The starting design is a 119-residue nanobody that sits against a largely helical face of its target, a nucleotidyltransferase from Campylobacterota.

Target sequence: MINSNEIILKLKELRPIYEKEGMKLIGIFGSFAKNSATENSDIDILYELDTKKFYERNEGFKSFLRIKEIKEELKNIFKRDIDLCAKSGLSNTGEKYILGNTIYV

Starting nanobody: DVQLVESGGGLVQAGGSLRLSCAASGFTIRDYIMYWGRQAPGKGREWVSGISSKTDKTYYADSVKGRFTISRDNAKNTLYLQMNNLKPEDTALYYCARVEDVYTLREYWGQGTQVTVSS

In silico complex, binder last:
């Protein structure tokens, strides 16, 4: 089973690719970050958008489509389900909890 | 109560046409990013065509460009997919979807309408 260190290493390889289009990979959280993952666990990835850079290329439906495509690309790379979580979409309480339990890329 | 009800599917010969409808209730279709997706037997769901909420800008998967046209009628609260020059590979369950949240990829979709294209 893939472990959190292997996930982070791969995300570091992918980071410049996605940052070029405006998606910043921040880290992982959830079961892989807590060392409680199983063979069926999703990989929970924290990200944020540089909205100017991302929306230059992807507006409206295109932004939804591109994020969905990135999720599928990551699923194919890691061979398991991916949960993408935007930092800007978190409540103040959720942000403190998530960031405190994140292994950073 | 959010509902999306697809209709207009059926059996058609290759080269034929169908018009799919998606009647929406419980929300105003103009306010949301909407799209058509499809799922062929033994395959995952794939997007087909979408339309933005902020503009009437439309988007098409490469496999359907020039053959399919998405539109919406805000007065009837209905999304449409005009499918021309149908091919056997277009055979699928077609569903209409409303995008809830771009960042979390939340969406609501209907039960779908079957399109079967015979050779």
């Amino acid at each position: 089973m893939i472990n959190s260190n292997e996930i982070i290493l791969k995300l570091k390889e992918l980071r410049p690719i996605y940052e070029k289009e405006g998606m910043k990979l921040i880290g992982i959280f959830g079961s892989f970050a807590k060392n409680s993952a199983t063979e069926n666990s999703d990989i929970d990835i924290l990200y944020e958008l540089d909205t100017k850079k991302f929306y230059e290329r992807n507006e409206g439906f295109k932004s939804f489509l591109r994020i969905k495509e990135i999720k599928e690309e990551l699923k194919n790379i890691f061979k398991r389900d991916i949960d993408l979580c935007a930092k800007s979409g978190l409540s103040n309480t959720g942000e403190k909890y998530i960031l405190g339990n994140t292994i950073y890329v | 109560d959010v509902q999306l009800v697809e209709s207009g599917g059926g059996l058609v010969q290759a080269g034929g046409s169908l018009r799919l409808s998606c009647a929406a209730s419980g929300f105003t279709i103009r306010d949301y990013i909407m799209y058509w997706g499809r799922q062929a037997p033994g395959k995952g769901r794939e997007w087909v065509s979408g339309i933005s909420s902020k503009t009437d800008k439309t988007y098409y998967a490469d496999s359907v460009k020039g053959r399919f046209t998405i539109s919406r009628d805000n007065a009837k609260n209905t999304l449409y997919l005009q499918m021309n020059n149908l091919k056997p590979e277009d055979t699928a369950l077609y569903y209409c979807a409303r995008v809830e949240d771009v960042y979390t990829l939340r969406e609501y979709w209907g039960q779908g309408t079957q399109v079967t294209v015979s050779s």

Residues are numbered sequentially along each chain, not by an antibody scheme. The binder's I33 and Y35 (CDR1), W47 (framework) and Y59 (CDR2) gather around target F61, while Y35 and the CDR3 residues V99, V102 and L105 cover target F64. Target K68 takes a hydrogen bond from binder Y35 and a salt bridge from binder E107. Binder Y103, also in CDR3, reaches the target strand carrying Y47 and L49.

All structures and outcomes here are computed predictions, and none has been checked by experiment. Each step makes substitutions in the parent sequence, meaning the best-ranked binder so far.

## Step 1: Positions 33, 52 and 105

What happens with I33->P, S52->E and L105->V, one in each CDR? The variant ranks about the same, so the parent sequence stays.

Proline keeps contact with target F61 but loses G60, and the shorter valine no longer reaches target K71. Binder E52 hydrogen-bonds to the backbone of target G60 and F61, although it brings a negative charge near target E59. Gains and losses may be cancelling.

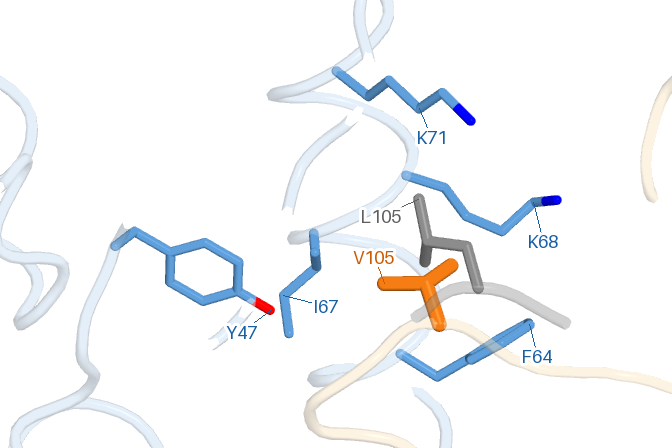
L105->V beside target F64, I67, K68 and K71, with the old side chain gray, the new one orange and target residues blue. Only one of the repeated predictions is pictured each time, with dashes for its possible hydrogen bonds; some don't hold up in repeat predictions, and the text doesn't count them.

## Step 2: Positions 35, 52 and 103

How does the design fare with Y35->L, S52->T and Y103->N? It ranks far worse and is set aside.

The variant cannot be placed reliably on the target, so its contacts are unknown. In the parent sequence, Y35 touches target F61, F64 and K68, and Y103 lies against target L49. Removing both rings plausibly costs much of that packing, though no single substitution can be blamed.

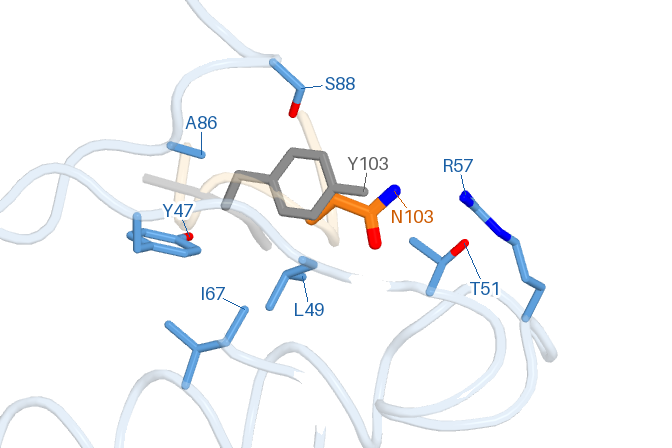
Y103->N, with target Y47, L49, I67 and A86.

## Step 3: Position 103

What does Y103->M do alone in CDR3? This variant is predicted to bind more tightly and becomes the parent sequence.

Methionine gives up the hydrogen bond to target Y55, keeps the backbone bond to target Y47, and touches target A86 as well as L49. A flexible nonpolar chain may fit better between these strand residues. Binder S52 and Y59 also gain hydrogen bonds to target E59, which could contribute.

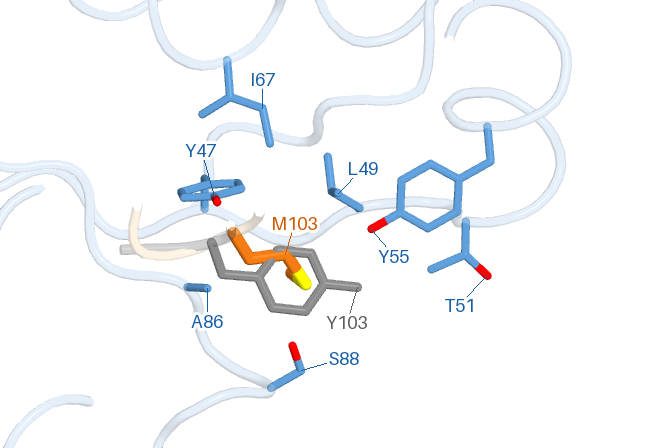
Y103->M among target Y47, L49, Y55 and A86.

## Step 4: Positions 52 and 102

What follows from S52->G in CDR2 with V102->L in CDR3? The predicted effect is strongly negative, and neither is kept.

Glycine loses serine's hydrogen bonds to target E59 and the F61 backbone. Target E59 also trades its bond with binder Y59 for a salt bridge with binder K57. Leucine meets target S63 and F64 just as valine does. A looser CDR2 or an awkward leucine fit could be responsible.

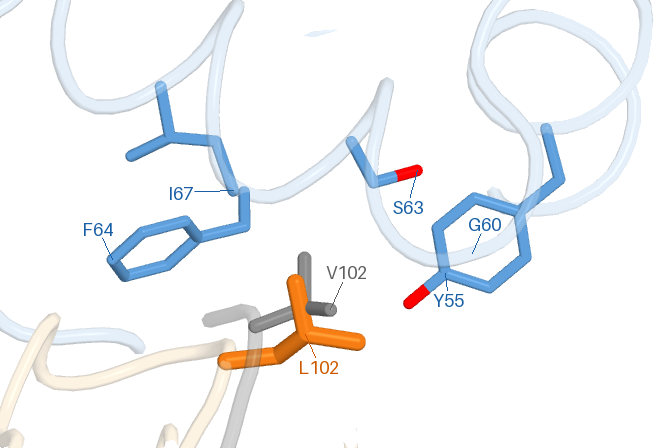
V102->L beside target G60, S63 and F64.

## Step 5: Positions 59, 99 and 105

Where do Y59->K, V99->K and L105->W leave the design? It scores far below the parent sequence, which stays.

No dependable binding position emerges. Binder V99 and L105 both rest on target F64 beforehand, so a charge at one and a bulky ring at the other may disrupt that nonpolar patch. The tyrosine lying against target F61 and K62 is also gone.

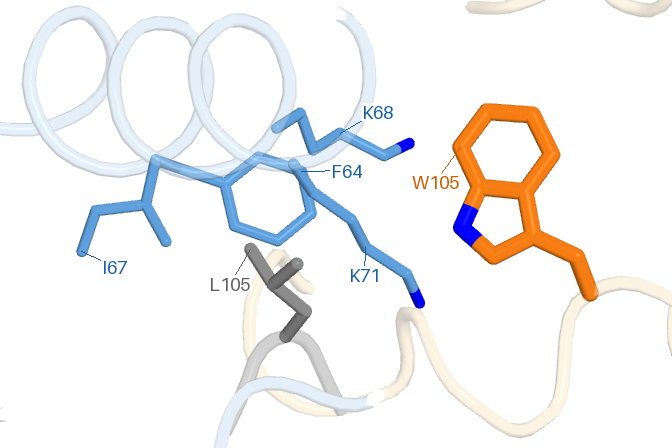
L105->W near target F64, I67, K68 and K71, with the variant laid onto the earlier design's pose.

## Step 6: Positions 59 and 102

What is the effect of Y59->Q with V102->Y? The pair ranks worse and is dropped.

Glutamine still touches target F61 and K62, but binder positions 52 and 59 lose their hydrogen bonds to target E59, which pairs with binder K57 instead. The new tyrosine adds target L49 and F54 to valine's contacts, so a wider reach does not guarantee a better rank.

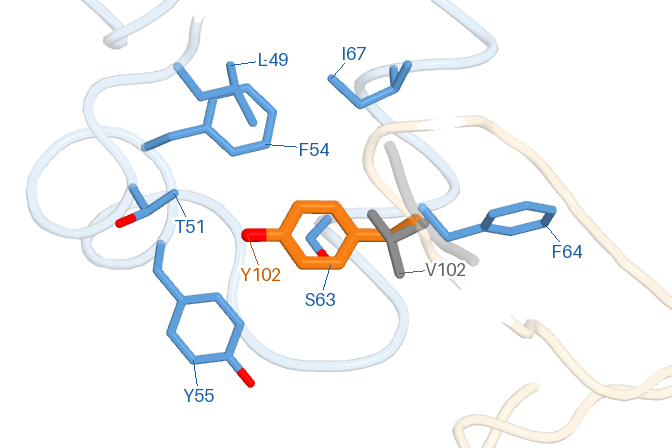
V102->Y among target L49, F54, S63 and F64.

## Step 7: Position 103

How does M103->L compare? It is predicted to be tolerated, with no clear gain, so methionine stays.

Leucine preserves the backbone bond to target Y47 and the packing against target L49 and A86. These similarly sized nonpolar side chains appear to do the same job.

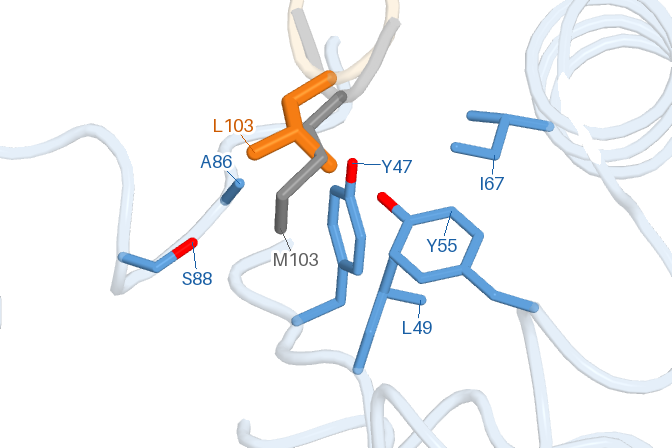
M103->L beside target Y47, L49 and A86.

## Step 8: Positions 100, 102 and 104

What do E100->V, V102->I and T104->N do together in CDR3? They are predicted to be advantageous, and all three enter the parent sequence.

Asparagine hydrogen-bonds to the backbone of target A86, whereas threonine has no lasting contact. Isoleucine stays on target S63 and F64, and binder position 100 has no stable partner before or after. Binder S52 loses its hydrogen bonds to the target. The new bond is a plausible source of the gain, but the substitutions are not separated.

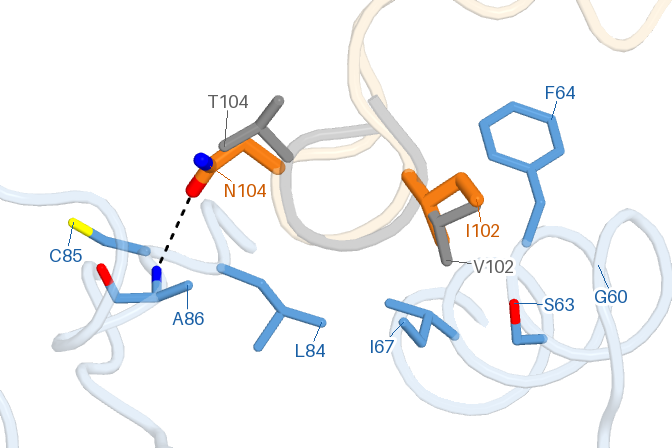
V102->I and T104->N, with target S63, F64, C85 and A86.

## Step 9: Position 103

What comes of M103->I? The variant is predicted to bind more weakly, so methionine remains.

Isoleucine retains the backbone bond to target Y47 and contact with target A86, but stops packing against Y47 and L49. Since leucine is tolerated here, shape probably matters: isoleucine branches closer to the backbone and may not span the site as well.

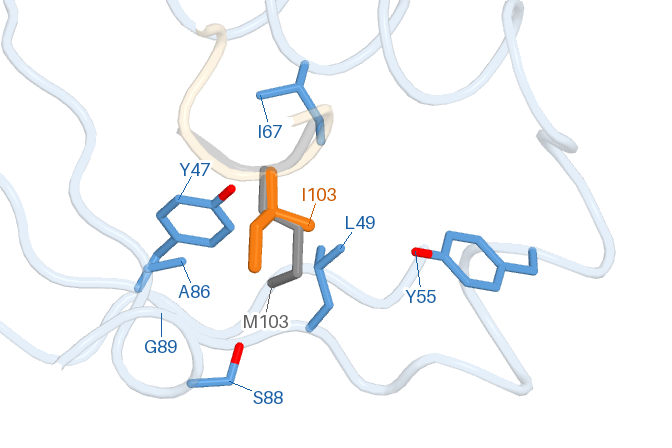
M103->I near target Y47, L49 and A86.

## Step 10: Positions 33, 102 and 105

How do I33->P, I102->L and L105->V fare? The combination is predicted to be severely damaging and is not carried forward.

Proline loses isoleucine's hold on target G60 and F61, while the other two positions keep their partners. The same proline and valine are tolerated in step 1, and L102 also appears in step 4, which casts suspicion on leucine. The backgrounds differ, however, and its contacts reveal no fault.

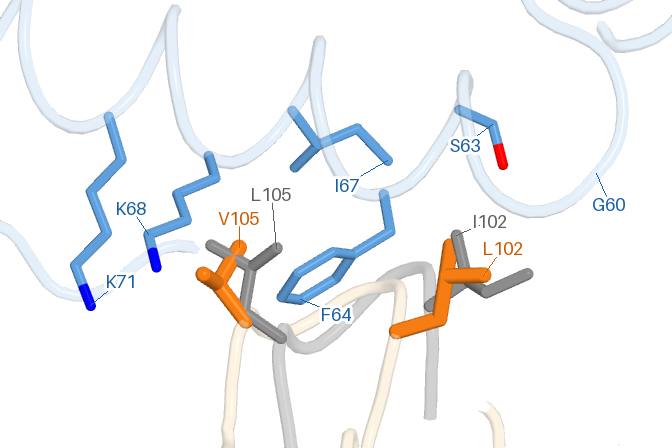
L105->V and I102->L along target S63, F64, I67, K68 and K71.

## Step 11: Position 107

What does E107->W do near the end of CDR3? It ranks far worse, and glutamate is retained.

Tryptophan still touches target F64 but cannot form the salt bridge with target K68. Binder S52 regains its bond to the target F61 backbone without rescuing the design. This single substitution suggests that the charge pair matters, though the added bulk may also hurt.

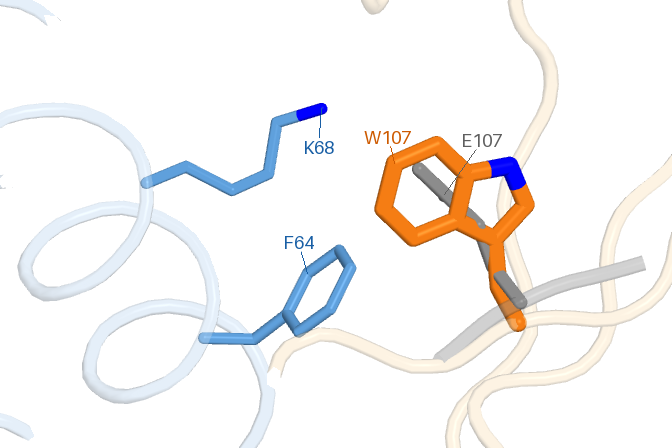
E107->W beside target F64 and K68.

## Step 12: Positions 33 and 103

What happens when I33->P accompanies M103->Y? The variant scores below the parent sequence and is set aside.

Proline again loses target G60. Tyrosine hydrogen-bonds to target Y55 and lies against L49, Y55 and I67, but gives up packing with target Y47 and A86. This agrees with the preference for methionine in step 3, although proline may share the cost.

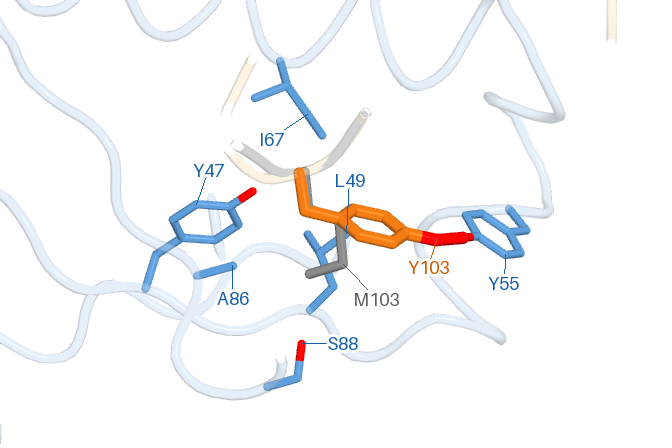
M103->Y among target L49, Y55, I67 and A86.

## Step 13: Positions 101 and 104

How does CDR3 respond to D101->F and N104->F? Predicted binding is much weaker, so the parent sequence stands.

Binder D101 only grazes target F64, whereas F101 meets target I67. Binder F104 exchanges the bond to target A86 for packing against target F29, D83, L84 and C85. The nanobody shifts: its M103 gains a backbone bond to target A86, but its I102 leaves target S63 and F64, and its I33 leaves target G60. The rings seem to win contacts at the expense of the original fit.

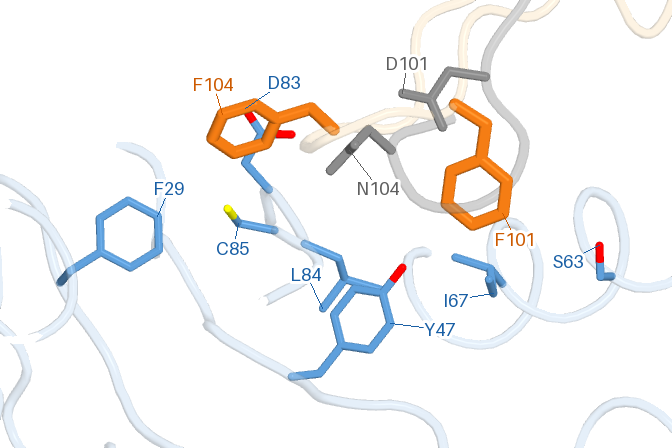
N104->F and D101->F, with target F29, I67, D83, L84 and C85.

## Step 14: Position 59

What does Y59->S do in CDR2? The predicted effect is about neutral, and tyrosine stays.

Serine keeps contact with target F61 and loses K62. The large ring and its packing against that lysine therefore appear dispensable in this background.

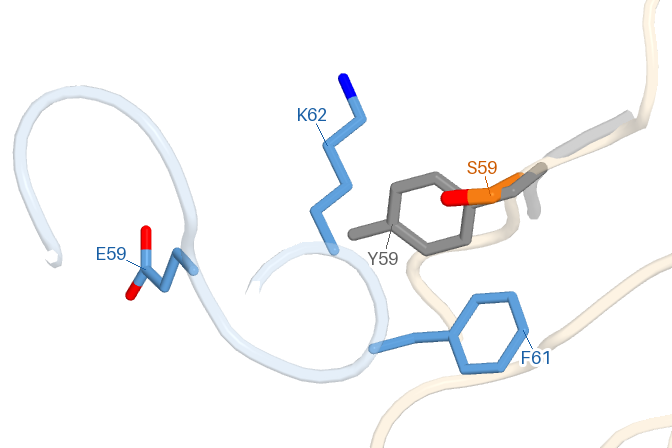
Y59->S near target E59, F61 and K62.

## Step 15: Positions 52 and 103

Where does S52->E with M103->W place the design? It scores above the parent sequence and replaces it.

Binder S52 has no stable contact at this point, whereas glutamate touches target G60 and hydrogen-bonds to the F61 backbone. Tryptophan stops packing against target Y47 but keeps the backbone bond, covers target L49, T51 and A86, and hydrogen-bonds to target Y55. It thus combines methionine's reach to A86 with a polar bond like tyrosine's. Binder I102 also picks up target G60. Either substitution, or both, may supply the gain.

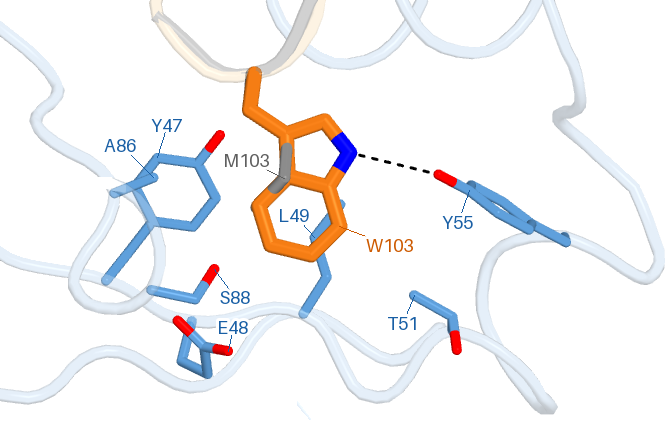
M103->W among target Y47, L49, T51, Y55 and A86.

## Step 16: Positions 59 and 99

What results from Y59->L with V99->F? The variant ranks far worse, and neither substitution is kept.

Its placement is too uncertain to read contacts from. Binder position 59, next to target F61 and K62, accepts serine, so the likelier problem is phenylalanine crowding target F64 where valine fits. Leucine is not tested alone, however.

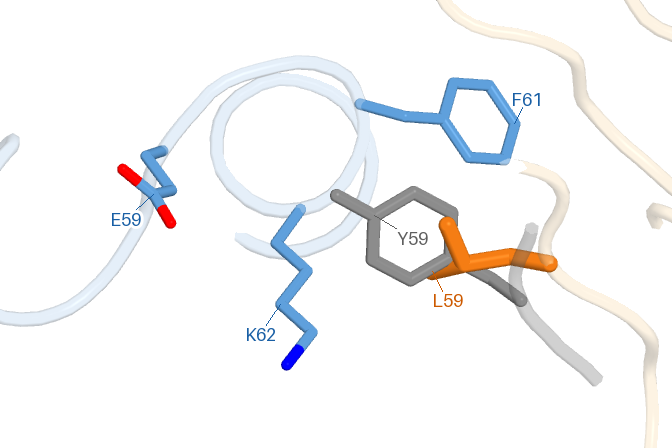
Y59->L beside target E59, F61 and K62.

## Step 17: Positions 35, 52 and 104

How do Y35->W, E52->Y and N104->S compare? Their predicted effect is strongly negative, leaving the parent sequence unchanged.

The modelled complex is unreliable. Larger rings could crowd the region around target G60, F61 and F64, and serine may be too short to reach the target A86 backbone. Tryptophan also lacks the hydroxyl that binder Y35 can offer target K68.

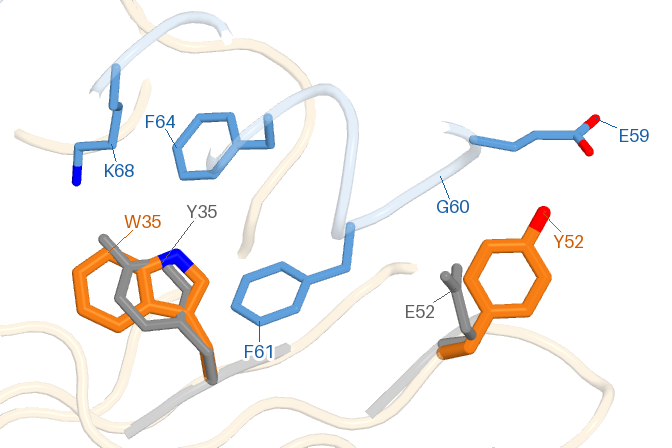
Y35->W and E52->Y near target G60, F61, F64 and K68, with the variant laid onto the earlier design's pose.

## Step 18: Position 101

What does D101->N do in CDR3? The variant is predicted to bind much more weakly, so aspartate stays.

Both residues merely brush target F64, so direct contacts do not explain the drop. Binder W103, however, loses its packing against target T51 and A86 and its hydrogen bond to Y55. Aspartate's charge may help hold CDR3 in the shape that seats the tryptophan.

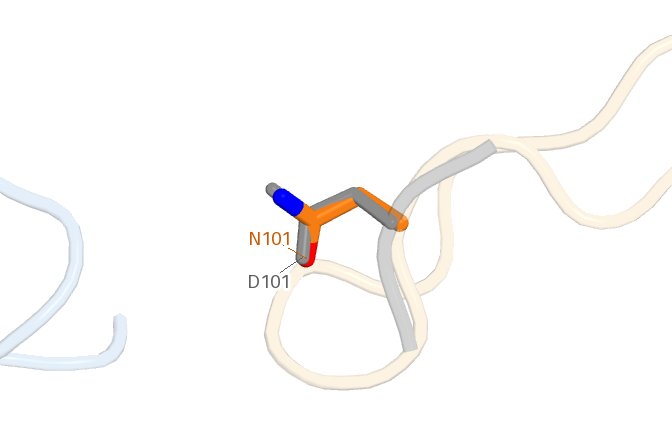
D101->N, with no target residue close enough to be drawn.

## Step 19: Positions 33, 59 and 104

What follows from I33->F, Y59->S and N104->R? The design scores far below the parent sequence and is dropped.

No trustworthy arrangement is predicted. Y59->S is tolerated alone in step 14, which points toward the other substitutions. Phenylalanine may be too large against target G60 and F61, and arginine too long to reproduce asparagine's bond to target A86.

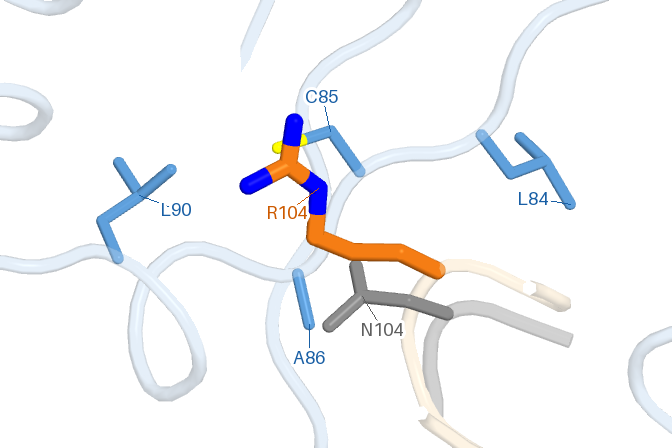
N104->R near target L84, C85, A86 and L90.

## What this target wants from a binder

The best design overall comes from step 15. It carries S52->E, E100->V, V102->I, Y103->W and T104->N, ranks far better than the start, and has a confidently predicted interface.

Final nanobody: DVQLVESGGGLVQAGGSLRLSCAASGFTIRDYIMYWGRQAPGKGREWVSGIESKTDKTYYADSVKGRFTISRDNAKNTLYLQMNNLKPEDTALYYCARVVDIWNLREYWGQGTQVTVSS

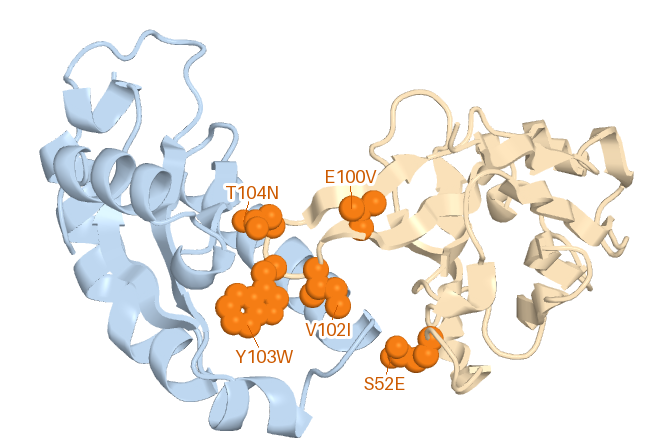
The whole final complex, with the target pale blue, the binder pale orange and side chains that differ from the start as orange spheres.

The predictions favor close nonpolar packing around target F61 and F64, supplied by the binder's aromatic Y35 and W47 and aliphatic I33, V99, I102 and L105. Beside that patch, they favor an acid at binder position 107 to pair with target K68.

At binder position 103, the preferred side chains reach both target L49 and A86. Methionine and leucine do so, as does tryptophan, which ranks best in company with binder E52. Polar side chains at binder positions 52 and 104 can bond to the target backbone, and binder D101 is favored despite having little direct contact. Binder position 59 can shrink to serine at little predicted cost.

Single substitutions argue against isoleucine at binder position 103, asparagine at 101 and tryptophan at 107. With less certainty, the combinations argue against replacing binder Y35, placing leucine at 102, adding charge or bulk at 99, or putting large side chains at 33, 104 and 105.